Target, a DUF551 domain-containing protein from Enterobacterales: MNDNNYHGMQWVSVDKRLPKPIYPEKYLTLLLCLNSRTFVCGGYEEDKFWLDGNELDNVTHWQYVPLTPERGGIVEK

Starting nanobody, numbered sequentially along its chain: EVQLVESGGGLVQPGGSLRLSCAASGRTFSIVFMAWYRQAPGKGRELVAGIFNNGYTIYADSVKGRFTISRDNAKNTLYLQMNSLRPEDTAVYYCAAYRVVPRGSGGGRRHEKSYWGQGTLVTVSS

Here is the predicted structure of the unmutated complex.
Amino acid sequence: MNDNNYHGMQWVSVDKRLPKPIYPEKYLTLLLCLNSRTFVCGGYEEDKFWLDGNELDNVTHWQYVPLTPERGGIVEK
Amino acid sequence: EVQLVESGGGLVQPGGSLRLSCAASGRTFSIVFMAWYRQAPGKGRELVAGIFNNGYTIYADSVKGRFTISRDNAKNTLYLQMNSLRPEDTAVYYCAAYRVVPRGSGGGRRHEKSYWGQGTLVTVSS
């Protein structure tokens, strides 16, 4: 998978920089690139990447996901 | 949980079009990302296109301009419009959904969980 600059999308190499949690959440939902080839939606917590309850050991790039309201509670404007 | 059912695959000539559908049911309100993946014989599974619950879309470079992902929120159905098909697009196409499982009252970790359909075969051949 290429490091694509698709019109404002920026992939960040895990070798360059790791995600920073956004207070108060310790867990981040991210778009992840595995083996520079394929994308999944997964998470980042405790300096590790996660999907389906497992640590991912093949993440090469990541990107923040556009904000999505958490559905744990019912929240309206 | 989440159940996904794909349809719309088949045999088509190069240059042709197909529209894939994926009906989602179950705990669909917590789905944050849906996507189409494909796997050609002897190759790994790759993301083709994805759509977040806020409407933001992503595409593999190989399909940009030819494929369009969309979602009908009222029907909880994901679509992939595939135009200008090439033999290289031949693959089993899988619908996937990623749901956020919230942190449980017992302290269980918040996490993403993936759900997959059984796949639908697309063959592009003369």
């Amino acid at each position: 998978m290429n490091d694509n600059n698709y019109h404002g999308m920026q992939w960040v190499s895990v070798d360059k920089r790791l995600p920073k949690p956004i207070y108060p959440e310790k867990y981040l939902t991210l778009l992840l690139c595995l083996n520079s080839r394929t994308f999944v939606c997964g998470g980042y917590e405790e300096d590790k990447f996660w999907l389906d309850g497992n640590e991912l050991d093949n993440v090469t790039h990541w990107q923040y996901v556009p904000l999505t309201p958490e559905r744990g509670g019912i929240v309206e404007k | 949980e989440v159940q996904l059912v794909e349809s719309g695959g088949g045999l088509v000539q190069p240059g042709g079009s197909l529209r894939l559908s994926c009906a989602a049911s179950g705990r669909t309100f917590s789905i944050v990302f849906m996507a189409w993946y494909r796997q050609a014989p002897g190759k790994g599974r790759e993301l083709v296109a994805g759509i977040f619950n806020n409407g933001y879309t992503i595409y593999a470079d190989s399909v940009k301009g030819r494929f369009t992902i969309s979602r009908d929120n009222a029907k909880n159905t994901l679509y992939l419009q595939m135009n200008s098909l090439r033999p290289e697009d031949t693959a089993v196409y899988y619908c996937a959904a990623y749901r956020v499982v919230p942190r449980g009252s017992g302290g269980g970790r918040r996490h993403e969980k993936s759900y997959w359909g059984q796949g639908t075969l697309v063959t592009v051949s003369s």

All structures and binding effects here are computed rather than measured.

## Variant 1: Y56F/E112K

Problem: What happens when Y56F/E112K removes a CDR2 hydroxyl and reverses a CDR3 charge?

Solution: Predicted binding is weaker, with no reliable pose. Binder Tyr56 originally rests on target Pro66, while binder Glu112 hydrogen-bonds to target Tyr27, Thr29 and the Gly43 backbone. Lysine's side chain cannot accept hydrogen bonds, though neither edit is isolated. The start remains the working design.

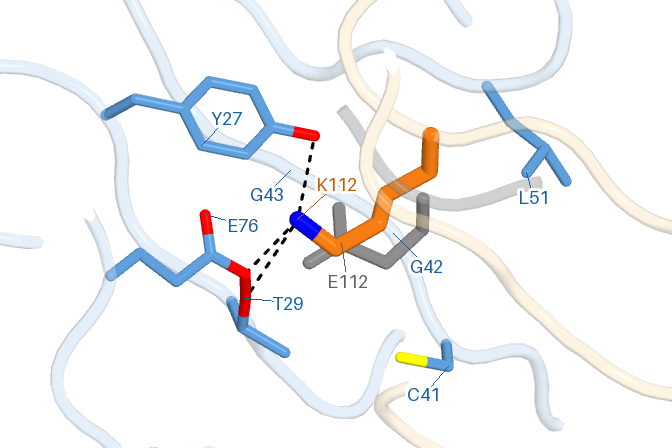
E112K near target Tyr27 and Thr29, with the old side chain gray, the new orange and the target blue. Throughout, dashed lines are the polar contacts of just the one model drawn; some don't hold up in repeat predictions, and the text doesn't count them.

## Variant 2: R109Y

Problem: Can an aromatic ring replace a CDR3 arginine, as in R109Y?

Solution: Computed binding goes down sharply. Binder Arg109 forms a salt bridge with target Glu45 and lies against target Trp50. Neutral tyrosine cannot keep that bridge, a possible cause, though its pose is uncertain.

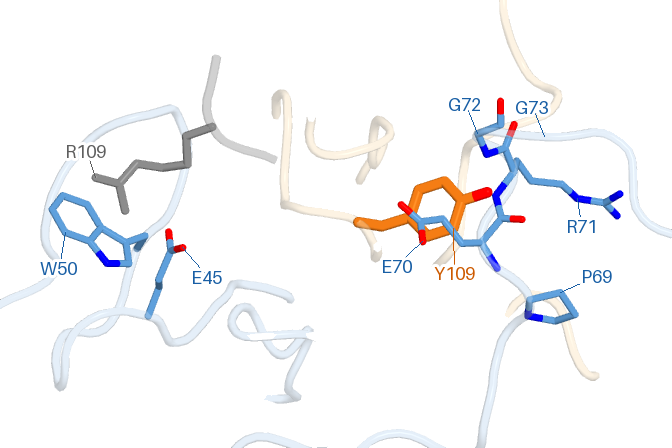
R109Y laid onto the earlier pose, near target Glu45 and Trp50.

## Variant 3: R110P/S114T

Problem: How does CDR3 respond to R110P/S114T?

Solution: The variant is predicted to bind far worse and cannot be placed confidently. Binder Arg110 normally pairs with target Glu25, and binder Ser114 hydrogen-bonds to target Asp52. Proline removes a charge and restricts the backbone, while threonine adds a branch; either could disturb the loop.

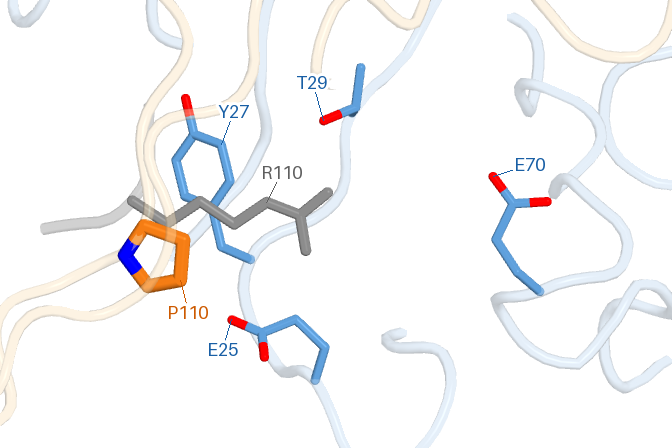
R110P beside target Glu25 and Tyr27.

## Variant 4: F52Y/Y98D

Problem: What does added polarity from F52Y/Y98D do?

Solution: It is computed to be strongly unfavorable. Binder Phe52 in CDR2 meets target Leu31 and Val65, and binder Tyr98 in CDR3 covers target Val40, Cys41 and Leu51. No dependable pose emerges, but these nonpolar patches probably compensate polar groups poorly for lost water.

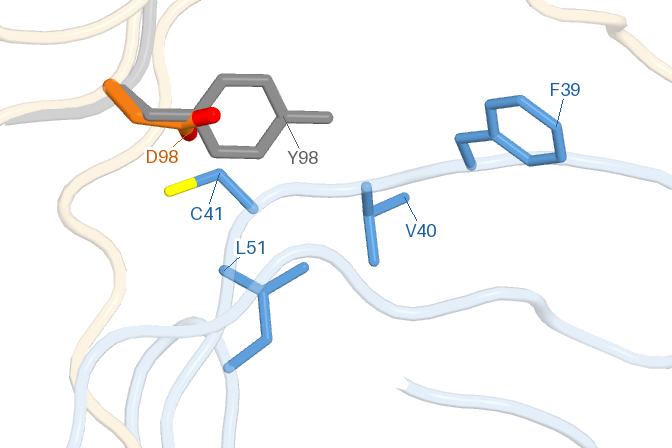
Y98D laid onto the earlier pose, near target Val40, Cys41 and Leu51.

## Variant 5: K113H/S114Y

Problem: Suppose K113H/S114Y puts two rings late in CDR3. What follows?

Solution: Predicted binding is much weaker, and the pose is unresolved. Binder Lys113 only grazes target Asp52, whereas binder Ser114 bonds to it through both backbone and side chain. Tyrosine may hold its hydroxyl too far out to substitute.

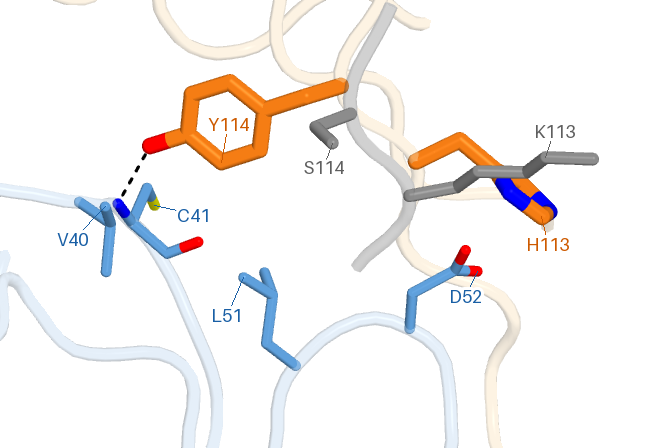
K113H/S114Y near target Leu51 and Asp52.

## Variant 6: R103L

Problem: Does removing a CDR3 charge with R103L matter?

Solution: Computed binding is about the same. Binder Arg103 merely brushes target Glu45, and leucine brushes target Gly53, so little seems at stake in this pose. Binder Arg109 also trades its salt bridge to target Glu45 for simple contact. The edit is not kept.

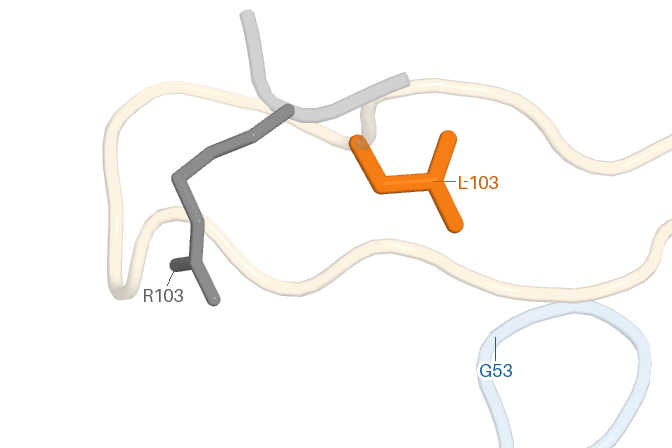
R103L near target Gly53, with the old binder laid onto the new pose.

## Variant 7: Y98V/K113Y

Problem: What if Y98V/K113Y removes one CDR3 tyrosine and adds another?

Solution: The pair is computed to be unfavorable, without a trustworthy pose. Valine is nonpolar but may be too short to span target Val40, Cys41 and Leu51 as binder Tyr98 does. Replacing binder Lys113 near target Asp52 could also contribute.

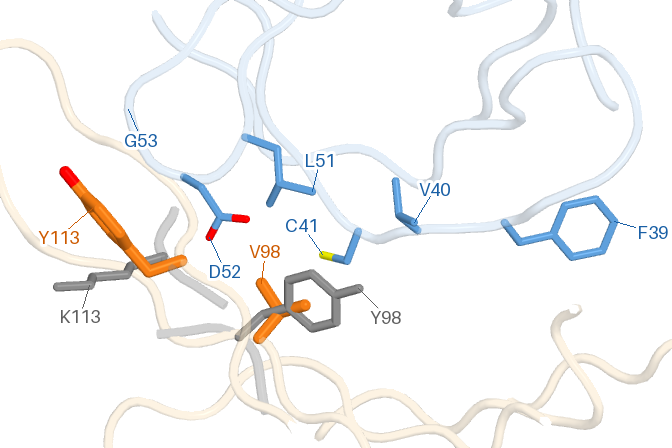
Y98V/K113Y near target Val40, Cys41, Leu51 and Asp52.

## Variant 8: F33Y/E112Y

Problem: How do tyrosines in CDR1 and CDR3 fare in F33Y/E112Y?

Solution: Computed binding goes down steeply. Binder Phe33 sits against target Cys41, and binder Glu112 fits nearby against target Tyr27, Thr29 and Gly42. Either enlargement might crowd this surface, although no reliable pose confirms it.

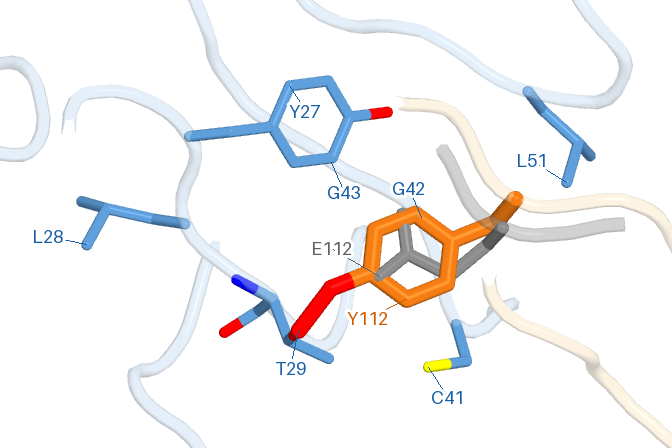
E112Y among target Tyr27, Thr29 and Gly42.

## Variant 9: E112L

Problem: What happens when E112L alone makes that glutamate nonpolar?

Solution: Predicted binding is essentially unchanged. Leucine loses the side-chain hydrogen bonds but keeps the backbone pairing with target Asp52, bonds through its backbone to target Tyr27, and contacts target Cys41, Gly42 and Leu51. Packing apparently compensates. The working design keeps glutamate.

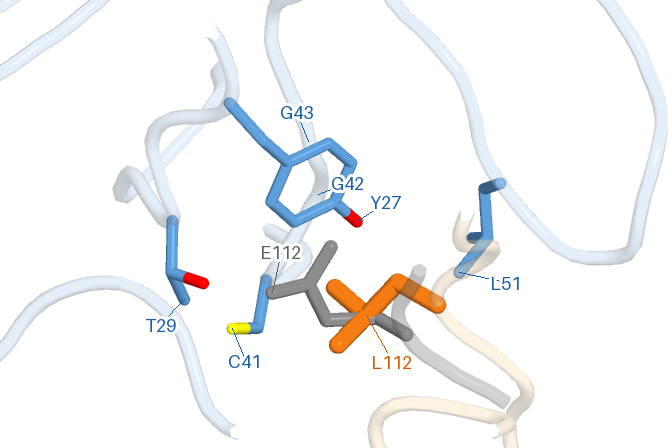
E112L beside target Tyr27, Cys41 and Leu51.

## Variant 10: S30N/H111T

Problem: Can S30N/H111T matter when both binder positions have little target contact?

Solution: The variant is predicted to bind better and becomes the working design. In CDR3, His111 only skims target Tyr27, whereas threonine hydrogen-bonds to the target backbone at Asp52 and Gly53. Its short polar side chain plausibly helps, but the edits are not separated. CDR1 position 30 makes no lasting contact either way.

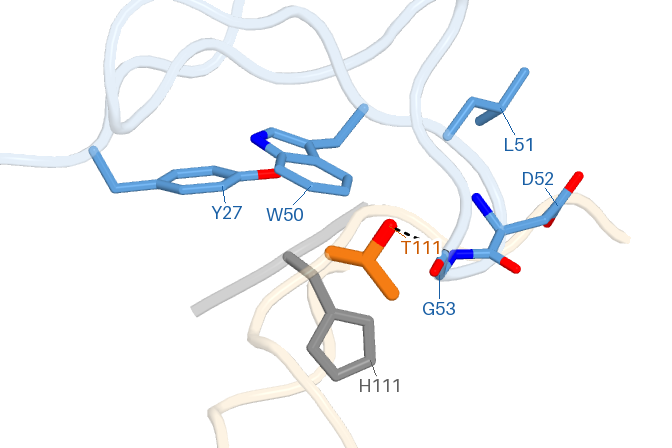
H111T near target Tyr27, Asp52 and Gly53.

## Variant 11: Y56Q/E112R

Problem: Do the flexible polar side chains of Y56Q/E112R suit this target?

Solution: Predicted binding is far weaker, with no settled pose. Glutamine removes the ring lying on target Pro66, and arginine may be too long for the space by target Tyr27 and Thr29 that accepts glutamate or leucine.

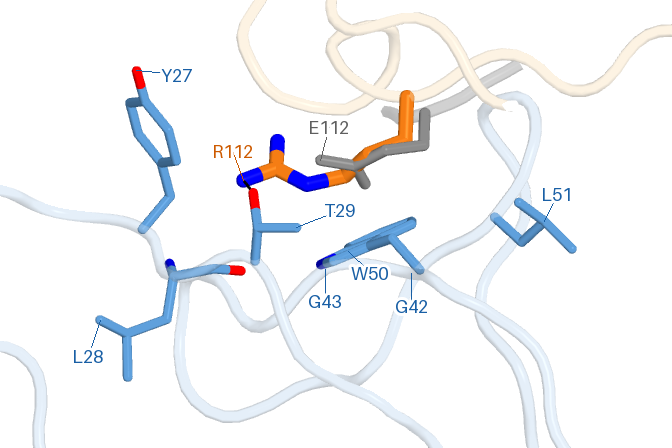
E112R near target Tyr27, Thr29 and Gly42.

## Variant 12: N54I

Problem: What does a hydrophobic edit, N54I, do in CDR2?

Solution: Computed binding holds roughly level. Binder Asn54 hydrogen-bonds to the backbone of target Pro66; isoleucine leans on that proline instead, and binder Phe52 gains contact with target Leu67. The exchange appears even and is not carried forward.

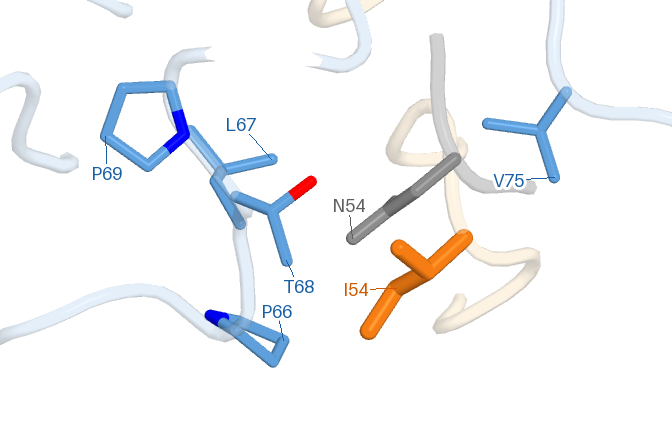
N54I beside target Pro66 and Leu67.

## Variant 13: R109Y

Problem: How does R109Y behave with S30N/H111T in place?

Solution: It is again computed to be strongly unfavorable, with an uncertain pose. Binder Arg109 now bridges to both Glu45 and Glu46 of the target, an acidic patch that presumably prefers a flexible cation to a neutral ring.

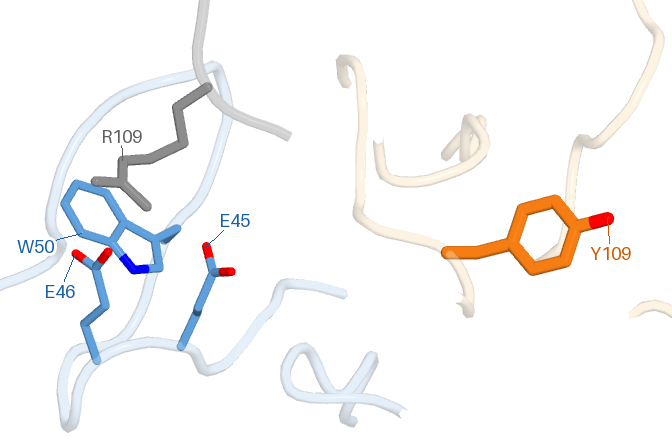
R109Y laid onto the earlier pose, beside target Glu45, Glu46 and Trp50.

## Variant 14: N54S/Y56F

Problem: What comes of trimming two CDR2 side chains with N54S/Y56F?

Solution: Computed binding goes up, and both edits join the working design. Serine keeps the hydrogen bond to the target's Pro66 backbone and nestles against Pro66 and Leu67, while phenylalanine preserves the ring contact with Pro66. As the pose shifts, binder Phe52 reaches target Leu67 and binder Asn53 bonds to the target's Thr68 backbone. Together, the edits may seat the loop more closely.

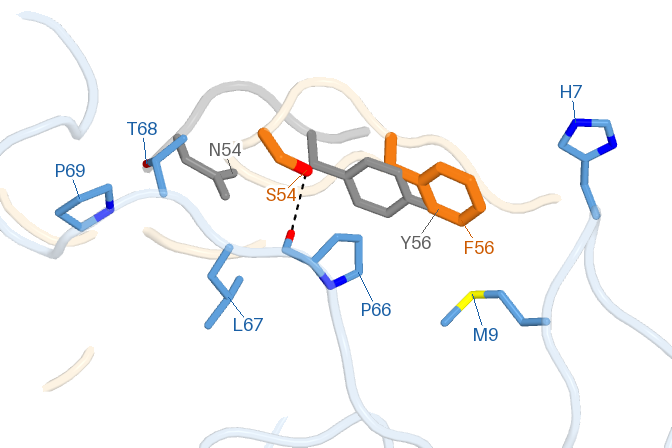
N54S/Y56F along target Pro66, Leu67 and Thr68.

## Variant 15: F52W/E112Y

Problem: How do the larger aromatics of F52W/E112Y compare?

Solution: This variant is predicted to bind much worse. Tryptophan trades target Leu67 for Cys41, and tyrosine still bonds to target Thr29 but loses Tyr27 and the Gly43 hydrogen bond. The pose moves and binder Asn53 and Ser54 lose their bonds to the target backbone, suggesting that added bulk displaces CDR2.

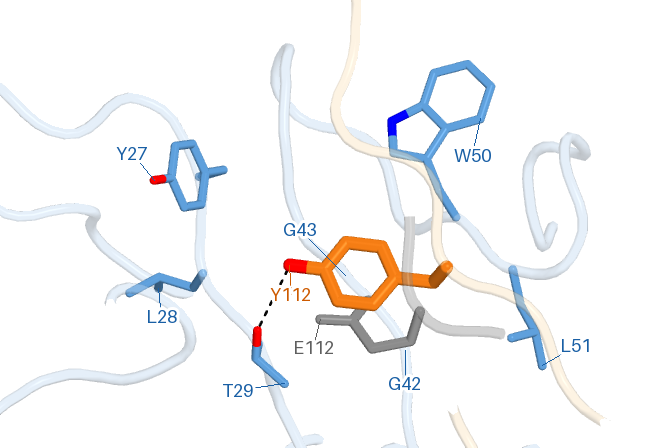
E112Y near target Thr29, Gly42 and Gly43.

## Variant 16: G26I

Problem: Does giving a CDR1 glycine a side chain, G26I, change anything?

Solution: Predicted binding is stronger, and the working design takes the edit. Neither residue steadily touches the target, so direct contacts do not explain it. The effect may be indirect: the pose shifts, bringing binder Val100 against target Tyr27 and binder Arg109 against target Glu46.

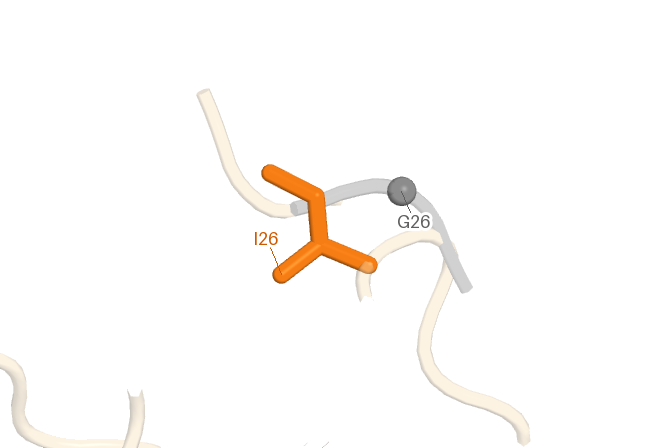
G26I, with no target residue close enough to draw.

## Variant 17: V101T/R110G

Problem: What follows when V101T/R110G adds a hydroxyl and removes a side chain in CDR3?

Solution: Computed binding goes far down. Binder Arg110 lies on target Tyr27 and Val75 and bonds through its backbone to target Glu45; glycine keeps none of this. Threonine loses valine's slight touch on target Val75. The pose shifts and binder Val100 leaves target Tyr27, so lost packing is a likely cause.

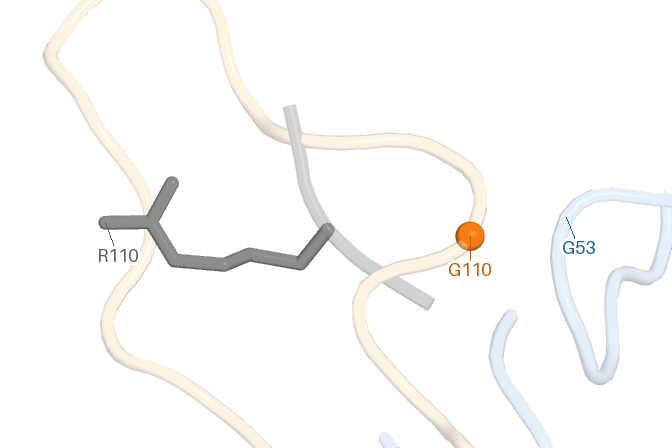
R110G near target Gly53, with the old binder laid onto the new pose.

## Variant 18: R103Q

Problem: Leucine makes little difference at position 103 in variant 6. What about R103Q now?

Solution: Predicted binding is much weaker. In this working design, Arg103 forms salt bridges with target Glu45 and Glu46 and contacts target Trp50 and Gly53. Glutamine holds only Gly53, and the pose shifts. The charge seems to matter once the loop is placed to use it.

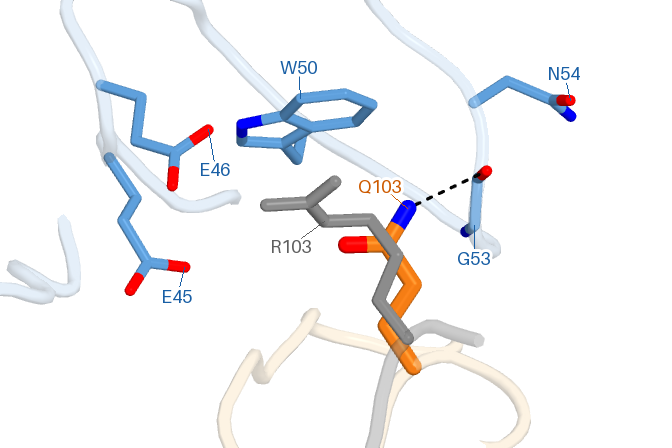
R103Q near target Glu45, Glu46, Trp50 and Gly53.

## Variant 19: V32L/R109N

Problem: How does V32L/R109N fare, lengthening a CDR1 side chain and shortening one in CDR3?

Solution: It is predicted to bind worse and is set aside. Leucine makes firmer contact with target Thr29, but asparagine loses the salt bridge to target Glu46. Binder Asn53 and Ser54 also lose bonds to the target backbone. Either edit may be responsible.

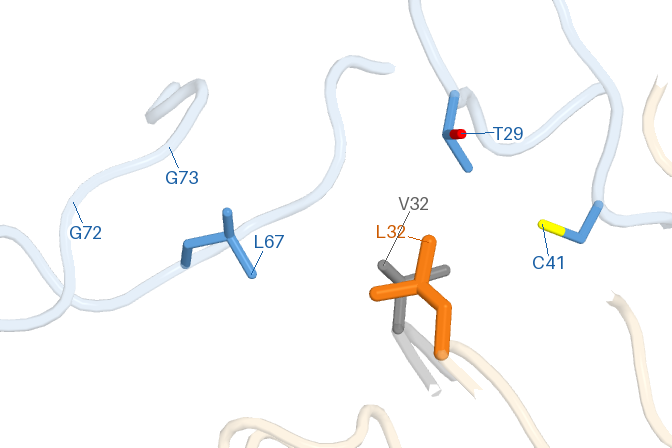
V32L near target Thr29, Cys41 and Leu67.

## What the target wants

The best design overall carries G26I/S30N/N54S/Y56F/H111T and is predicted to bind far better than the start, with moderate confidence in its interface.

Final sequence: EVQLVESGGGLVQPGGSLRLSCAASIRTFNIVFMAWYRQAPGKGRELVAGIFNSGFTIYADSVKGRFTISRDNAKNTLYLQMNSLRPEDTAVYYCAAYRVVPRGSGGGRRTEKSYWGQGTLVTVSS

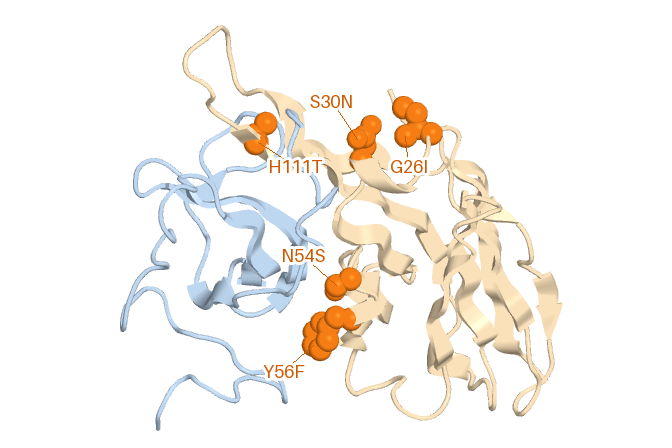
The final complex, with the target pale blue, the binder pale orange and side chains that differ from the start as orange spheres.

The predictions favor binder aromatics at 33, 52, 56 and 98 over the target's nonpolar Cys41, Leu31, Pro66 and Leu51. They favor binder arginines at 103 and 109 facing target Glu45 and Glu46, and at 110 against target Tyr27. Small polar binder residues, Ser54, Thr111 and Ser114, suit the target's backbone and its Asp52. Binder position 112 accepts glutamate or leucine, and isoleucine is favored at 26 without direct contact.

They argue against removing engaged arginines and, on the evidence of paired edits only, against shrinking binder Tyr98, enlarging binder Phe52 or Ser114, or placing an aromatic or positive side chain at 112.